Engineer: Which surface of the target does this nanobody cover?

Analyst: A patch on bacterial adenylyl-sulfate kinase that takes in the end of one helix, nearby loops and the C-terminal helix, mixing charged, polar and hydrophobic groups. All the structures and outcomes here are a model's predictions, plausible but untested by measurement.

Engineer: The target sequence is: MSAQEGFALWLTGIPASGKSSITRELVKQLHARHVSVVVLESDEMRKILTPAPTYSDEERSQFYRALVLIGALIIRNGVNVIFDATANKRAYRDQARQTINKFVEAYVICPQDICIQRDPKGIYAQAALKIATNVPGSQAAYEPPVNPELTLDGQALPSLEAARIVDNLKQLLYI

The starting nanobody, numbered sequentially rather than by an antibody scheme, is: QVQLVESGGGLVQPGRSLRLSCAASGYTFSLRSMAWYRQAPGKQRELVASITKGSTPNYADSVKGRFTISRDNGKNTVYLQMNSLKPEDTAVYYCNVAGTNYWGQGTQVTVSS

Folding the sequences together gives this model.
Amino acid sequence: MSAQEGFALWLTGIPASGKSSITRELVKQLHARHVSVVVLESDEMRKILTPAPTYSDEERSQFYRALVLIGALIIRNGVNVIFDATANKRAYRDQARQTINKFVEAYVICPQDICIQRDPKGIYAQAALKIATNVPGSQAAYEPPVNPELTLDGQALPSLEAARIVDNLKQLLYI
Amino acid sequence: QVQLVESGGGLVQPGRSLRLSCAASGYTFSLRSMAWYRQAPGKQRELVASITKGSTPNYADSVKGRFTISRDNGKNTVYLQMNSLKPEDTAVYYCNVAGTNYWGQGTQVTVSS
């Protein structure tokens, strides 16, 4: 008989919305409750899967299919997964919802102006430079979730937002 | 947009049965887990049962063996079959899209002799 499946939590939101800060706090709080979790963070996964990225629609589609497969394999073996990834198209995240039985989508909201000011990875600055120098390859549009399980405040304390996720998982009996 | 409408509540004697229904609209029902909660006067709302999109049920200890949750994705409806009802099952029962703040209006169940 197979082990009981793990849960998946997908943290989505525009770049610099606070996803990674919330993820770090969530991992701490889950560990305190003796809940094992693996984080699949898109920037780290890209270093291996697409080390010379083009960011075309085809490449993104392939990348997120691989990410979801990896997460699903971990989950079928009884380990919980956090997807820390913008995954700009709704379809990429919906693929995970269709594949994984115990799935939670958390939408981290942050006004774009605030995200641009933060810009810890230089993503917005590099995109602005490409536009200013007339370089092809505009940023892909972000499609928010329609009915996410949770909506989180990217400007709130990450520990408080992580606690809201833990409460949600408890209500669902996933922990 | 999301709309959940409960039905099937009423006044019944202990030991009898009721079947609650929740008609859902405004979202892709087949891809979402659903839950029934209840709230007795003066008490906190508590989970009664949940059912995954793959139809795997979970139950609170207080109702295991007496209540059965089920779903019909063709009718966008989730059900709660409540057998061997006890006075302590008296509450307003709410349908919920599991893990979200989308709730129905509730239906009253009263178990009294």

What does Arg32→Tyr in CDR1 do?

Analyst: It is expected to enhance affinity. The arginine forms a salt bridge with target Glu149 but sits near the like charge of target Arg97. Tyrosine gives up both, still lying against target Arg97 and Asn147 and hydrogen-bonding to the latter's backbone. Binder Ser33 also gains a hydrogen bond to target Tyr174. A well-fitting ring without the repulsion may outweigh the salt bridge. This becomes the best design so far.

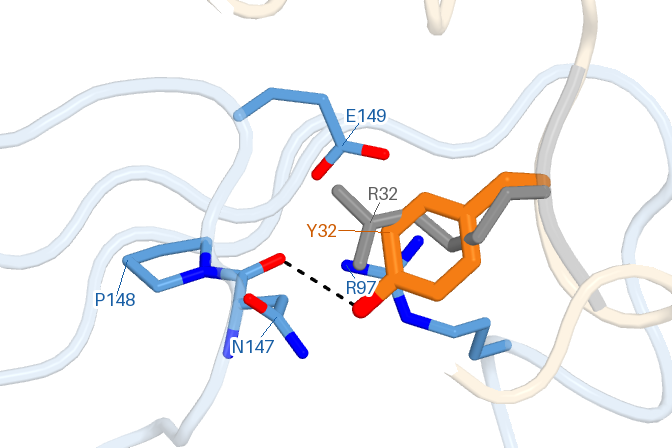
Arg32→Tyr, with the old side chain gray, the new one orange, and target Arg97, Asn147 and Glu149 blue. Dashes in these pictures mark polar contacts in a single prediction; the text follows the consensus of the predictions, so the two can differ.

Engineer: Building on that, what about Gly99→Leu in CDR3?

Analyst: It is predicted to be tolerated, with no real gain. Glycine's backbone hydrogen bond to target Asn168 disappears, while leucine touches target Val104, Glu149, Asn168 and Leu172. Binder Tyr37 and Ala98 add contacts too. Gains and losses perhaps cancel, and glycine stays.

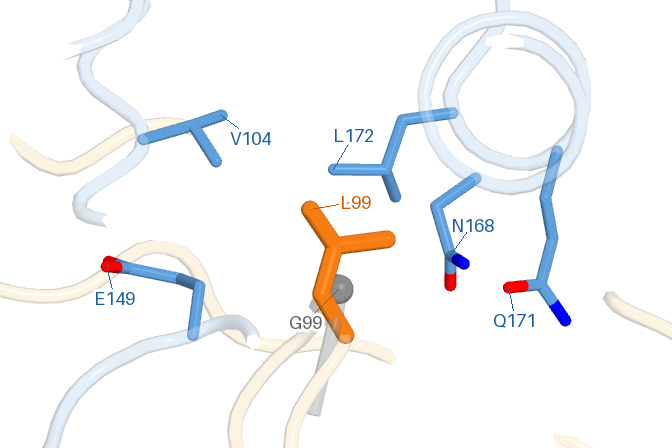
Gly99→Leu beside target Val104, Glu149, Asn168 and Leu172.

Engineer: And Tyr32→Trp?

Analyst: That design is far less likely to bind, by the model, which finds no reliable placement for it. Tryptophan may be too bulky for tyrosine's spot against target Arg97 and Asn147, and it lacks the hydroxyl.

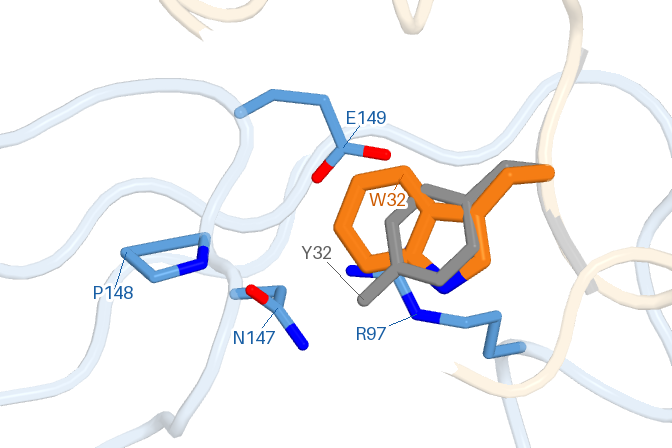
Tyr32→Trp near target Arg97, Asn147 and Glu149.

Engineer: How does Lys53→Arg in CDR2 fare?

Analyst: It is predicted to be harmless, though no improvement. Lysine hydrogen-bonds to the backbone of target Arg97 and Ile100; arginine reaches that of Arg97 and Gln98. Both touch target Asn101. Backbone carbonyls at a helix's end generally welcome positive charge, which may explain why either serves. Lysine is retained.

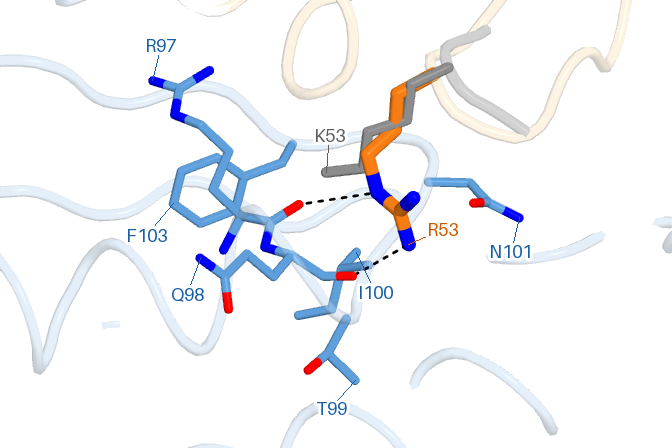
Lys53→Arg beside target Arg97, Gln98, Ile100 and Asn101.

Engineer: What about Lys53→Ser?

Analyst: The mutation is predicted to be very damaging, leaving the complex without a dependable arrangement. Serine is short and neutral, so it probably cannot replace lysine's bonds to the target backbone.

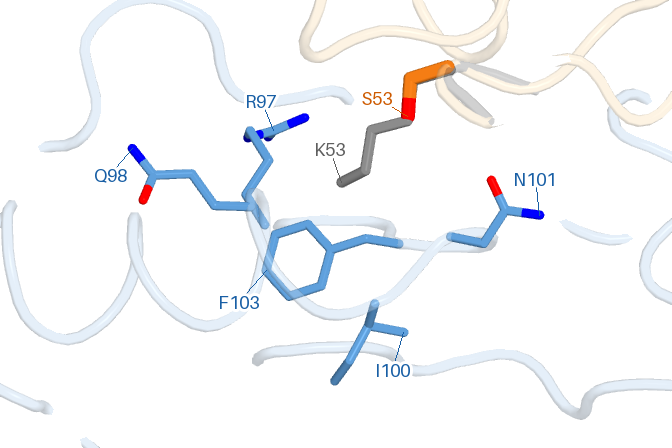
Lys53→Ser, laid onto the earlier design's pose, near target Arg97, Ile100 and Asn101.

Engineer: Back in CDR3, what comes of Gly99→Asp?

Analyst: It is expected to reduce affinity sharply, and the binder's position becomes uncertain. Glycine's bond to target Asn168 lies near Glu149 and Leu172. Since leucine fits here, size seems a less likely problem than a negative charge beside the target's acidic and hydrophobic groups.

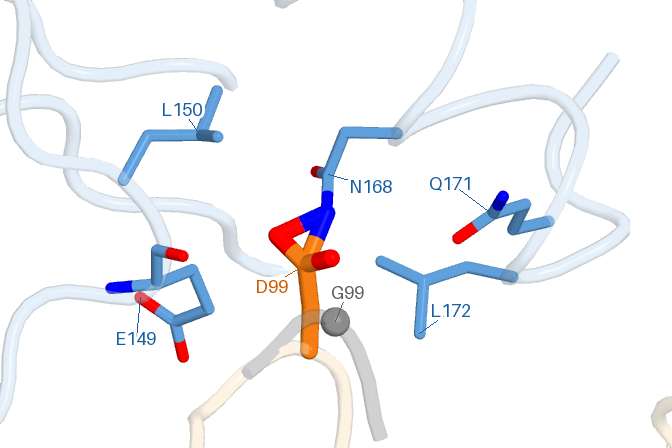
Gly99→Asp near target Glu149, Asn168 and Leu172.

Engineer: And Tyr32→Gln?

Analyst: This is predicted to be very harmful, with no trustworthy binding geometry. Glutamine is neutral and can hydrogen-bond, so those properties alone appear insufficient. It may lack the surface that tyrosine's ring offers target Arg97 and Asn147.

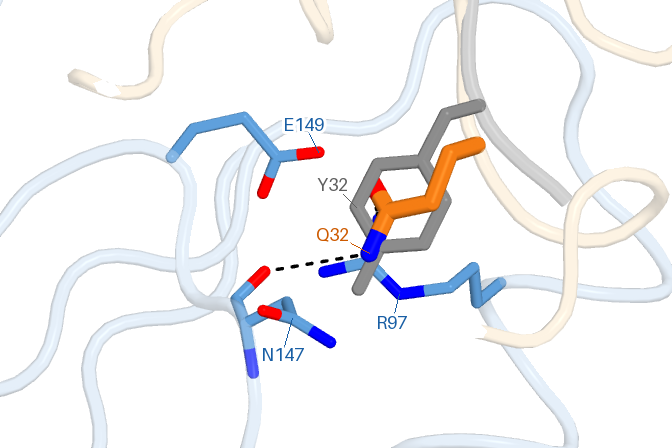
Tyr32→Gln near target Arg97, Asn147 and Glu149.

Engineer: What happens with Gly54→Lys in CDR2?

Analyst: The model makes this design more likely to bind. Lysine preserves glycine's backbone hydrogen bond to target Asn101 and also rests against that residue, while binder Tyr37 gains a hydrogen bond to target Gln171. The added surface plausibly helps. Carrying Tyr32 and Lys54, this is now the best design so far.

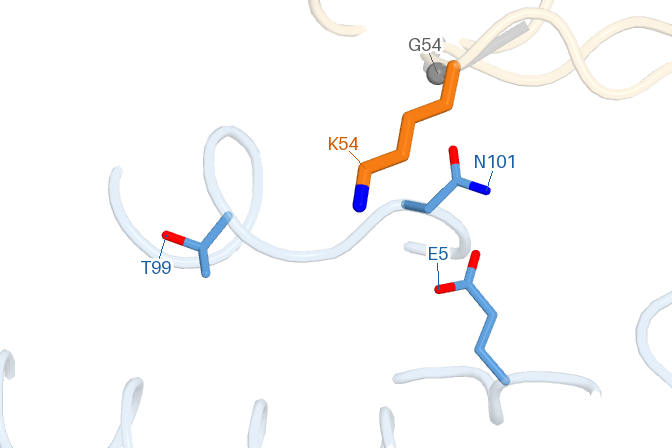
Gly54→Lys beside target Glu5, Thr99 and Asn101.

Engineer: What does Tyr27→Trp in CDR1 do to it?

Analyst: It is expected to reduce affinity. Either ring only grazes target Asn147, so the local contacts don't explain the drop. Binder Tyr37 loses its bond to target Gln171, perhaps reflecting a small shift in seating. Tyr27 stays.

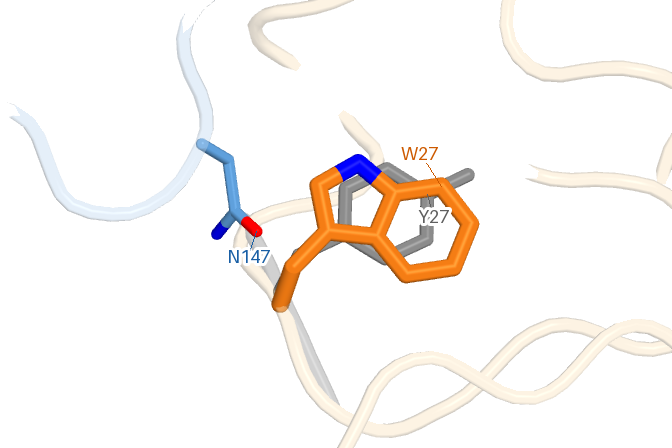
Tyr27→Trp near target Asn147.

Engineer: How about Leu31→Thr in CDR1 together with Tyr102→Trp in CDR3?

Analyst: The pair is predicted to be highly damaging. Leucine covers target Arg97 and Gln98, whereas the shorter threonine reaches only Arg97. Tryptophan still touches target Asn147 but loses tyrosine's hydrogen bond to it. Binder Tyr37's bond to target Gln171 goes too. Either mutation could be responsible, or both.

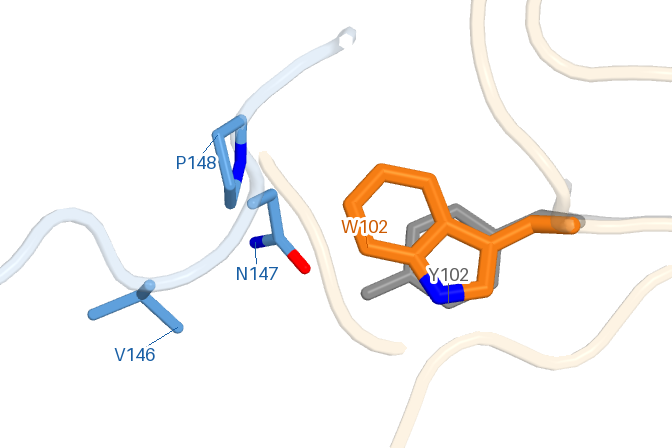
Tyr102→Trp beside target Val146, Asn147 and Pro148.

Engineer: And Tyr27→Asp with Leu31→Ile, both in CDR1?

Analyst: Together they are expected to reduce affinity greatly, and no convincing complex emerges. Isoleucine branches nearer the backbone and might fit target Arg97 and Gln98 poorly. Aspartate replaces a ring that hardly meets the target but might support the binder's loop. Their effects can't be separated.

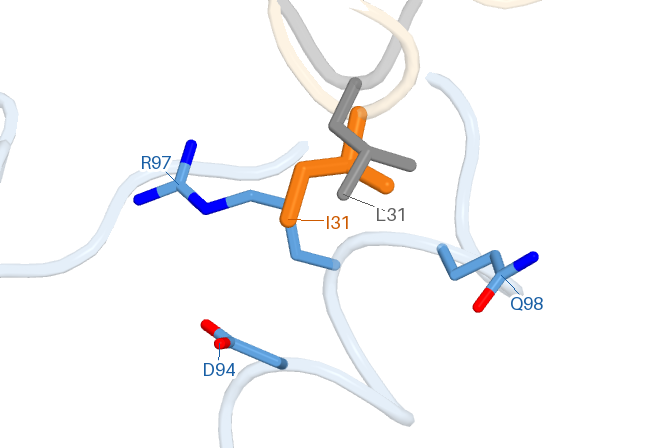
Leu31→Ile near target Asp94, Arg97 and Gln98.

Engineer: With Lys54 present, what does the reversal Tyr32→Arg do?

Analyst: It leaves the design less likely to bind, by the model. The salt bridge to target Glu149 returns, along with the like charge near target Arg97, and binder Lys54 loses its backbone bond to target Asn101. Again the salt bridge seems not to repay its cost, so tyrosine stays.

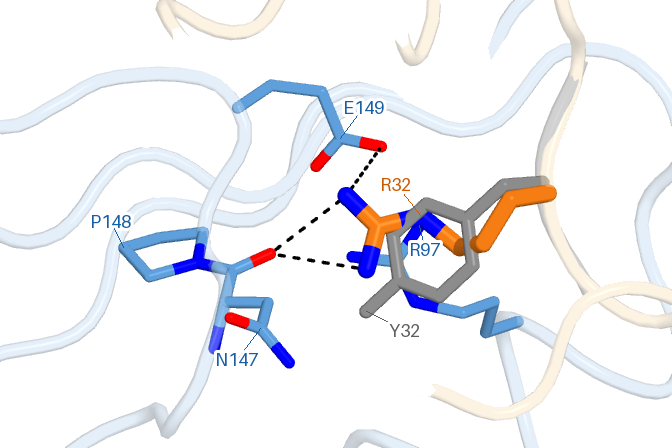
Tyr32→Arg beside target Arg97, Asn147 and Glu149.

Engineer: What about Gly99→Phe with Tyr102→Lys in CDR3?

Analyst: This combination is predicted to be advantageous. Phenylalanine trades glycine's backbone bond for contact with target Val104, Glu149, Asn168, Leu169, Leu172 and Tyr174. Lys102 gives up tyrosine's hold on target Asn147 and finds no lasting partner. Elsewhere, binder Leu47 reaches target Leu172, Thr56 bonds to target Asn101, and Lys53 swaps its packing there for a bond to that residue's backbone.

The ring may fill a largely hydrophobic hollow more fully than leucine does, but neither mutation appears alone, so the credit belongs to the pair. Both enter the best design so far.

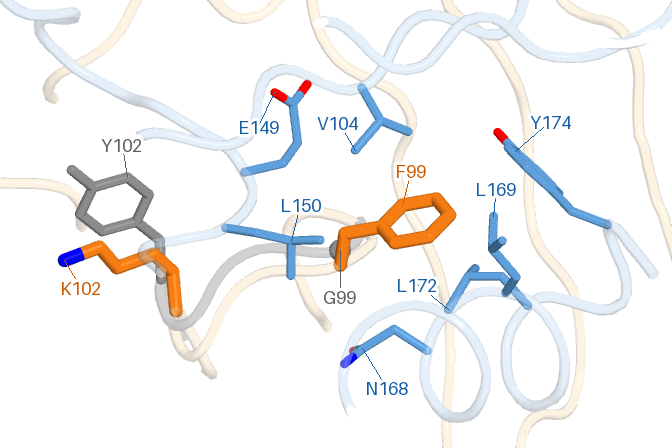
Gly99→Phe and Tyr102→Lys, with target Val104, Glu149, Leu169, Leu172 and Tyr174.

Engineer: On that background, how does Lys53→Gln do?

Analyst: It is predicted to be severely harmful, and the model cannot settle on a pose. Lysine here bonds to the backbone of target Arg97, Ile100 and Asn101. Glutamine can donate hydrogen bonds but is shorter and uncharged, which suggests that this spot needs reach and positive charge.

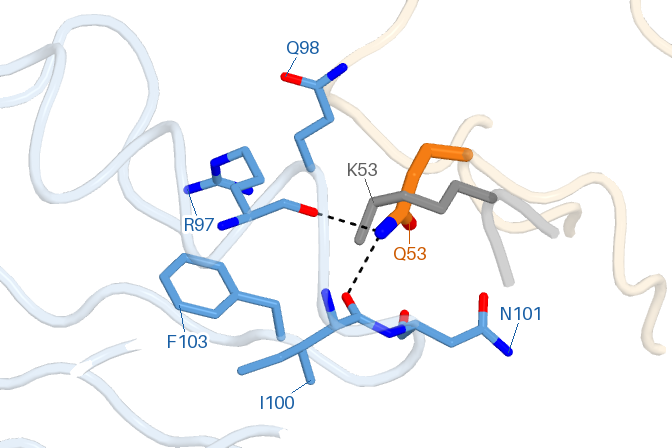
Lys53→Gln near target Arg97, Ile100 and Asn101.

Engineer: And Ser50→Tyr with Tyr59→Asn, in CDR2?

Analyst: That design is much less likely to bind, by the model, and has no credible docked position. Ser50 only brushes target Leu172, and Tyr59 target Leu173, so lost contacts explain little. The new tyrosine might crowd the interface, or losing the old one might unsettle the binder.

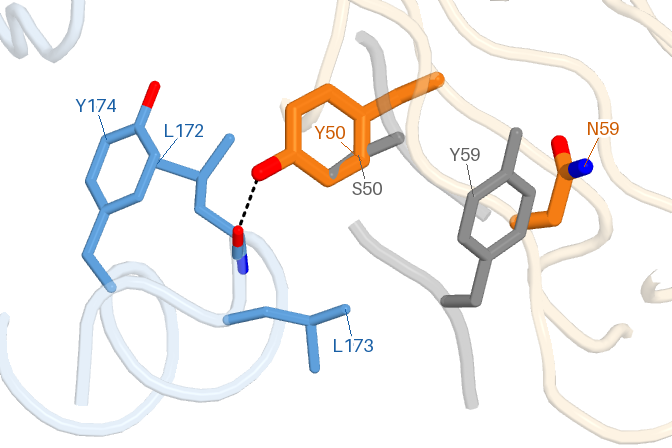
Ser50→Tyr and Tyr59→Asn near target Leu172, Leu173 and Tyr174.

Engineer: Which design comes out best overall?

Analyst: The one carrying Arg32→Tyr, Gly54→Lys, Gly99→Phe and Tyr102→Lys. It is far more likely to bind than the start, by the model, and its interface is predicted with confidence.

Its sequence is: QVQLVESGGGLVQPGRSLRLSCAASGYTFSLYSMAWYRQAPGKQRELVASITKKSTPNYADSVKGRFTISRDNGKNTVYLQMNSLKPEDTAVYYCNVAFTNKWGQGTQVTVSS

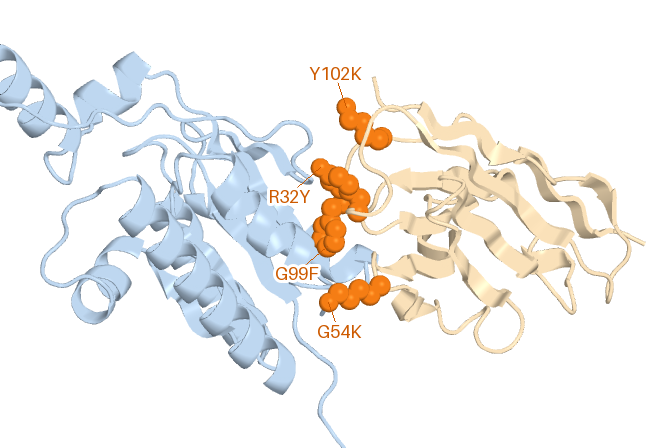
The whole final complex, with the target pale blue, the binder pale orange and the side chains that differ from the start as orange spheres.

Engineer: So what does this target want from a binder?

Analyst: In CDR1, the predictions favor tyrosine at 32, against target Arg97, Asn147 and Glu149, with Leu31 kept over target Arg97 and Gln98. In CDR2, they favor a long, positive side chain at 53 for the target's helix-end backbone, and Thr52, Lys54 and Thr56 gathered around target Asn101. In CDR3, they favor Phe99, seen only alongside Lys102, among target Val104, Leu169, Leu172 and Tyr174. Binder Leu47, Asn58 and Ala98 extend the cover over target Leu172 and Leu173.

They argue against tryptophan, glutamine or arginine at binder position 32, shorter neutral residues at 53, aspartate at 99 and tryptophan at 27. The paired changes at 31 and 102, 27 and 31, and 50 and 59 also look best avoided. Even residues that scarcely meet the target can matter in these predictions.